The target was a GUN4 domain-containing protein from Okeania sp. SIO1H6, modelled with this sequence: MPINMNDIPLVSAKGVDYTKLRNLLAEGKWTEADFETYRVMVKVAGRESEGWLRDEDVDNFSCQDLGTIDKLWVEYSNSKFGFSVQKQIYQILGGTKEANQQVWIAFADKVGWRKGGKWLNWWEQGFHNRGPYAHGYFPSLTPGDERGGRTGLGVYYIFIPNSPITETCKL

The starting design was a minibinder of 77 residues: QEPVSNEELLQLLKDFFEKNFPGKTDAEKFRAAVKSPKALKLFKDLIKFVEKLKKAKTKEEAQKLVEEMEAKAKAAQ

The site was largely helical. Binder helix 1 lay against target W123 and F127, helix 2 reached from target W122 across F35 and Y38 to the S49–W52 loop, and helix 3 covered target T31, E32, F35 and W122. All structures, and all gains, losses and ties in binding, were computed rather than measured. Each variant was built on the best design so far, called the parent sequence, and compared with it.

## Variant 1: L9Y/F17A/D26E/A27V

L9Y/F17A/D26E/A27V was predicted to impair binding severely. In the parent sequence, binder L9 had touched target F127, F17 had met target W123, and A27 target Y156, while binder D26 had hydrogen-bonded to the backbone of target W122. The variant could not be placed reliably on the target, so no new contacts were available to explain the loss.

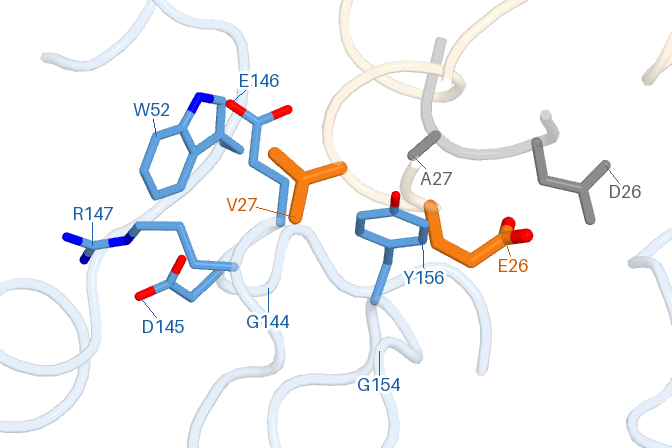
D26E and A27V are overlaid on the earlier pose near target W52, E146 and Y156, with old side chains gray, new ones orange and target residues blue. These views use one predicted model apiece and draw its polar contacts as dashes; the discussion ignores those that don't recur across predictions.

## Variant 2: F43M

With F43M, computed binding went up sharply. The phenylalanine in helix 3 had contacted target F35 and W122, whereas methionine touched only F35. New contacts appeared elsewhere: binder V34 with target G51, binder K48 with target E32, and binder E51 with target T31. A slimmer, more flexible hydrophobic side chain may have let the helices settle more closely. F43M was carried forward.

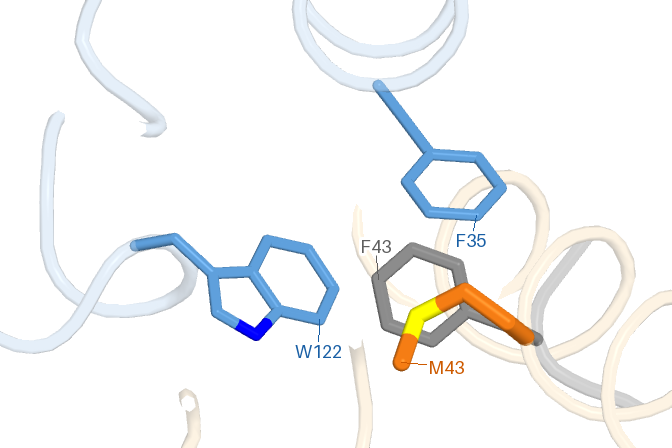
F43M is shown beside target F35 and W122.

## Variant 3: A33K/L40E

The predicted effect of A33K/L40E was strongly negative. Both original residues had rested against target F35, and L40 also against target R39. The new lysine found no lasting partner, while the glutamate formed a salt bridge with target K20 but sat near the like charge of target E36. Trading nonpolar cover of an aromatic ring for charges probably cost more than the salt bridge returned.

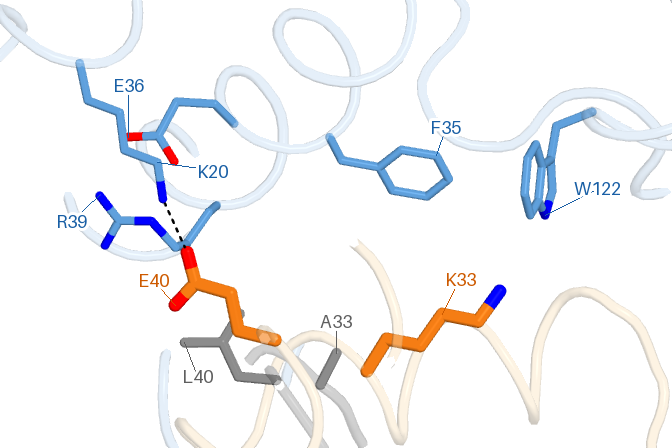
L40E and A33K appear with target K20, F35, E36 and R39.

## Variant 4: N6Q/F30Y

The modelled interaction got stronger with N6Q/F30Y. In helix 2, tyrosine kept the ring contacts with target F35 and Y38, exchanged W122 and L141 for T142, and added a hydrogen bond to target D34, whose carboxylate is a natural partner for a hydroxyl. In helix 1, glutamine settled against target F127, which asparagine had only grazed. Either mutation could have supplied the gain, and both entered the parent sequence.

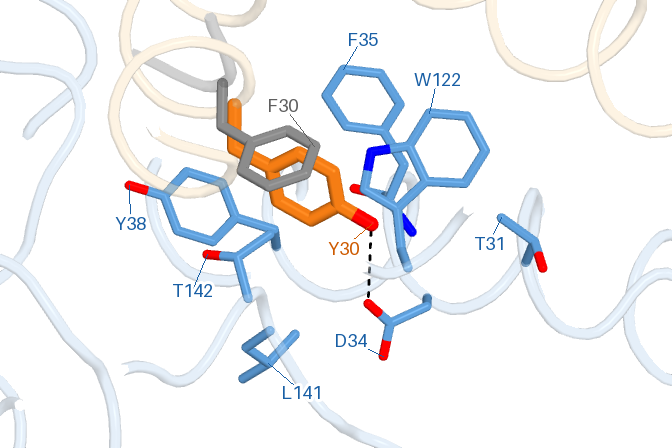
F30Y is shown among target D34, F35, Y38 and T142.

## Variant 5: K14Y/L40T/K44F/K54E

K14Y/L40T/K44F/K54E was predicted to improve binding. Binder Y14 stayed against target W123 and added hydrogen bonds to target K118 and E124. Binder K44 had been close to the positive charge of target K20; phenylalanine removed that likely repulsion and lay against target K20, E32 and F35. Binder T40 still touched target F35, and binder E54 still touched target F127 but lacked the lysine's hydrogen bond to the target Q125 backbone. The individual contributions could not be separated, and all four mutations were kept.

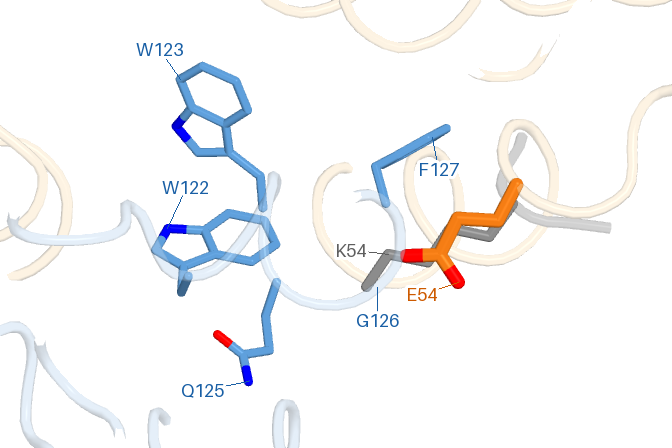
K54E is drawn near target Q125, G126 and F127.

## Variant 6: V50I

Computed binding went down with V50I. Both side chains reached from helix 3 to target W122 and W123. Binder Y30 and M43 gained contact with target W122, but binder Q6 lost its packing against target F127, and binder T40 left target F35. The extra carbon may have disturbed an already snug fit, and valine stayed.

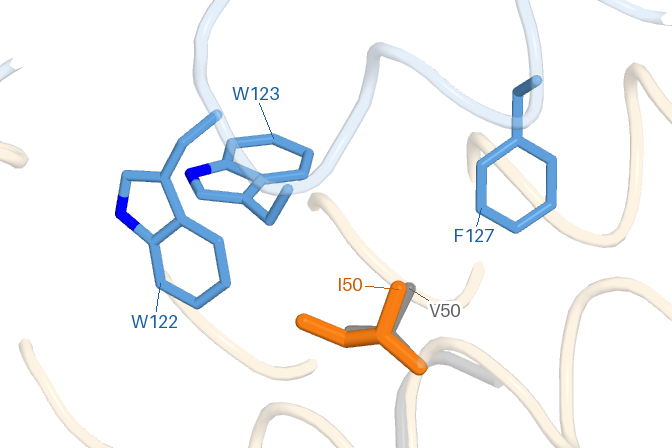
V50I is shown with target W122, W123 and F127.

## Variant 7: M43D

M43D made the modelled interaction much weaker. Aspartate still touched target F35, but the binder shifted. Binder L46 came against target W122, while binder D26 lost its contacts with target W122 and T142, including the backbone hydrogen bond. Burying a charge beside an aromatic ring is costly, which suggests that methionine had suited this position by being nonpolar as well as slimmer than phenylalanine.

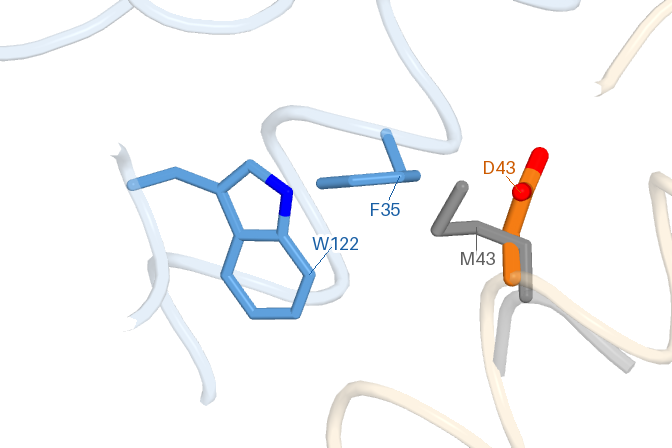
M43D appears next to target F35 and W122.

## Variant 8: L9K/Y14Q/D26N/K35I

L9K/Y14Q/D26N/K35I had a large negative predicted effect. Binder Q14 lacked the tyrosine's hydrogen bonds to target K118 and E124. Binder N26, though shaped like aspartate, lost those to target W122 and W123. Binder I35 only brushed the target loop around S49, while binder K9 retained contact with target F127. The missing hydrogen bonds were a plausible cause, although no single mutation could be blamed.

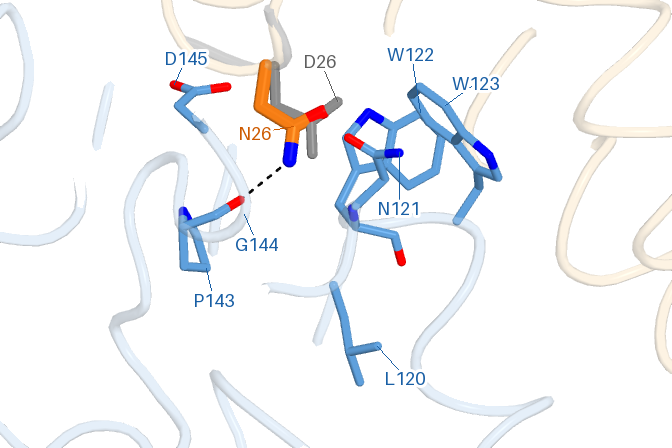
D26N is shown beside target N121, W122 and W123.

## Variant 9: T40Y/F44N

T40Y/F44N was predicted to impair binding. In helix 3, the new tyrosine hydrogen-bonded to target K20 and touched target R39 as well as F35. The asparagine, however, kept only target F35 of the phenylalanine's partners, and binder D26 lost its hydrogen bond to target W123. The added contacts apparently did not make up for those lost.

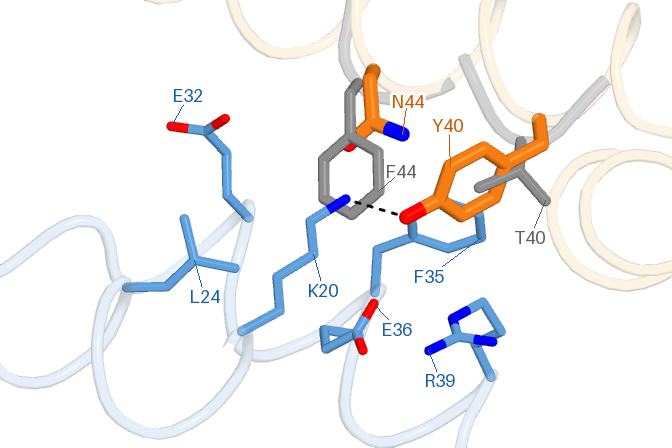
F44N and T40Y are drawn with target K20, E32, F35 and R39.

## Variant 10: K35D

Computed binding fell steeply with K35D. The lysine in helix 2 had lain against target E50, whereas aspartate scarcely reached target E48 and S49. With glutamates at 48 and 50, this target loop probably repelled the new negative charge. The disturbance also extended along the helix, as binder D26 lost its hydrogen bonds to target W122 and W123.

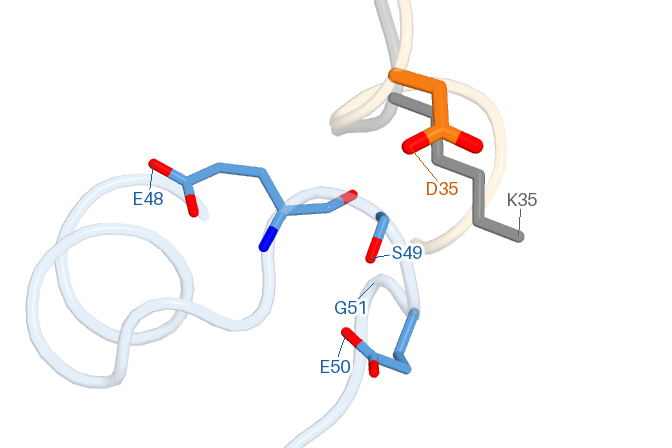
K35D is shown by target E48, S49, E50 and G51.

## Variant 11: R31P/T40V

The modelled interaction got far weaker with R31P/T40V. Binder R31 had leaned on target G51 and W52, but proline made no stable contact. The binder adopted a different pose, with its residue 40 meeting target G51 and W52 instead of F35. Proline cannot donate a backbone hydrogen bond and may have distorted helix 2, though it was not tested alone.

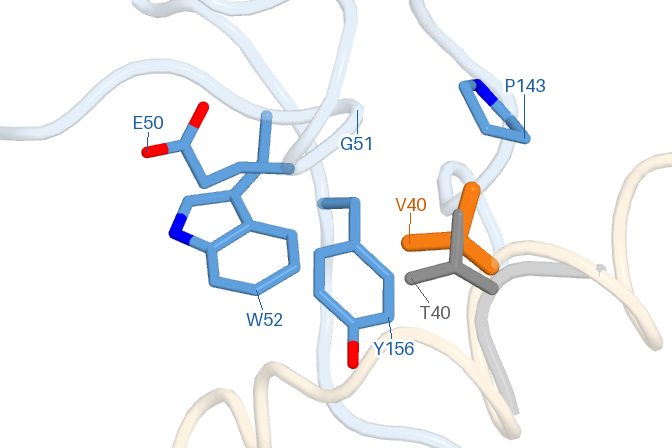
T40V is shown near target G51 and W52, with the old binder overlaid on the new pose.

## Variant 12: R31F/K48Q

For R31F/K48Q, the predicted effect was negative. Phenylalanine touched target G51 and W52 just as arginine had, and glutamine hydrogen-bonded to target E32, against which lysine had rested. These contacts did not explain the decline. One possibility was that removing two positive charges reduced attraction to an acidic part of the target.

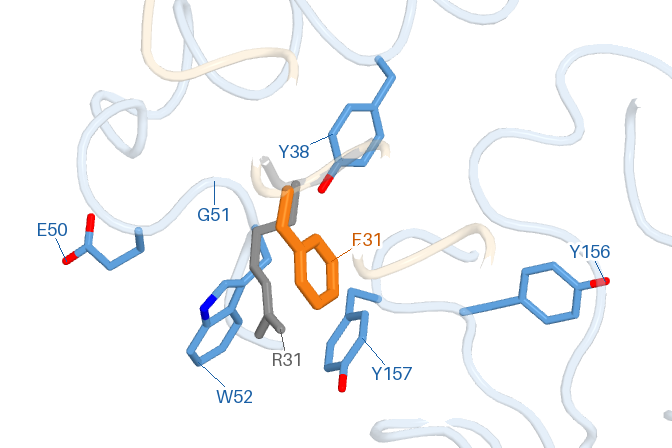
R31F appears with target E50, G51, W52 and Y156.

## Variant 13: Y14N/D26E/Y30A/V50I

Y14N/D26E/Y30A/V50I was predicted to impair binding greatly. Binder N14 lost the hydrogen bonds to target K118 and E124, and binder A30 lost those to target D34 and the F35 backbone, touching only Y38. Binder E26 still hydrogen-bonded to target W122, but not to W123. V50I, already unfavorable alone, kept its contacts with both target tryptophans. Losses on several helices probably added up.

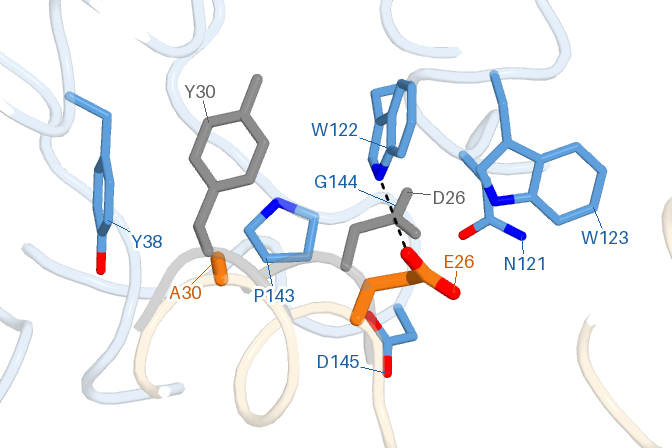
D26E and Y30A are shown with target Y38, N121, W122, W123 and P143.

## Variant 14: Q6N

The reversion Q6N left computed binding essentially unchanged. Both amides touched target F127 and hydrogen-bonded to target R130, and asparagine also bonded to the F127 backbone. The tie hinted that F30Y had mattered more in variant 4, although the surrounding sequence had since changed. The parent sequence kept Q6.

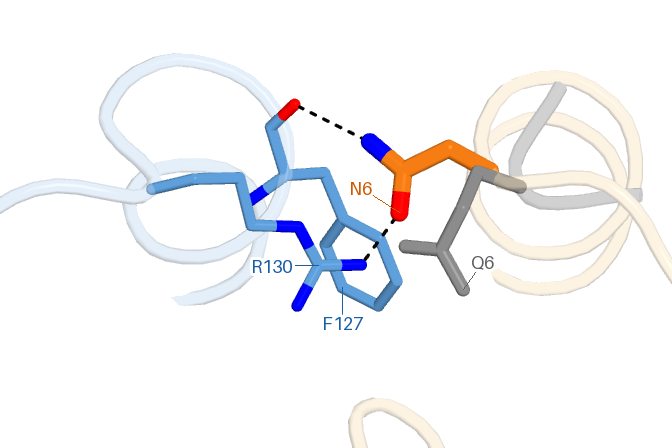
Q6N is drawn beside target F127 and R130.

## Variant 15: L13A/Y14K/A33K/E54S

With L13A/Y14K/A33K/E54S, computed binding went down by a wide margin. Binder K14 lost the hydrogen bonds to target K118 and E124, and A33K again gave up contact with target F35. Binder A13 still touched target W123 and F127, and binder S54 still met F127, but the pose shifted and binder D26 lost its bond to the target W122 backbone. Smaller side chains and misplaced charges may both have contributed.

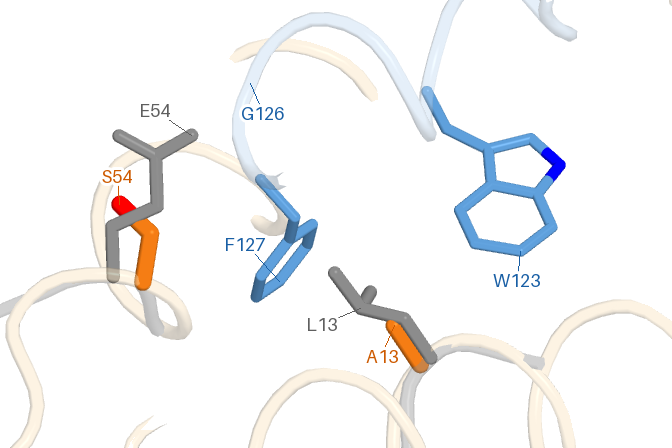
E54S and L13A appear near target W123, G126 and F127, with the old binder overlaid on the new pose.

## The resulting design

Variant 5 was the best overall. It carried N6Q/K14Y/F30Y/L40T/F43M/K44F/K54E and was predicted to bind far better than the starting design, with a confidently modelled interface.

Its sequence was: QEPVSQEELLQLLYDFFEKNFPGKTDAEKYRAAVKSPKATKLMFDLIKFVEKLEKAKTKEEAQKLVEEMEAKAKAAQ

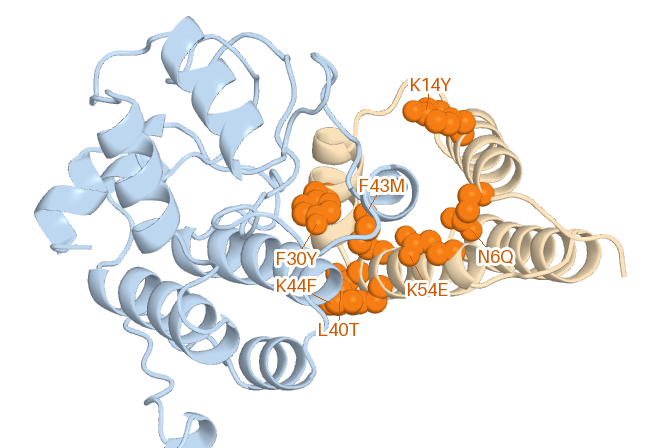
The whole final complex shows the target in pale blue and the binder in pale orange, with side chains that differ from the start as orange spheres.

The predictions favored a binder that covered the target's aromatic residues with mostly nonpolar side chains. Binder A33, V34, T40, M43, F44 and I47 surrounded target F35, while binder L9, L10, L13, F17 and V50 covered the patch formed by target W122, W123 and F127. Fit mattered more than bulk: single mutations favored methionine over phenylalanine at binder position 43, and valine over isoleucine at 50.

The favored design also had well-placed hydrogen bonds, from binder tyrosines at 14 and 30 and a short, acidic aspartate at 26, although the evidence for these came from combined mutations. Near the target's acidic loop, lysine was strongly preferred to aspartate at binder position 35, and positive charges at 31 and 48 may also have helped.

The predictions argued against charges facing target F35 from binder positions 33, 40 or 43, against an acid beside the acidic loop, and probably against proline in helix 2 or changes that loosened the hold of binder D26 on target W122 and W123.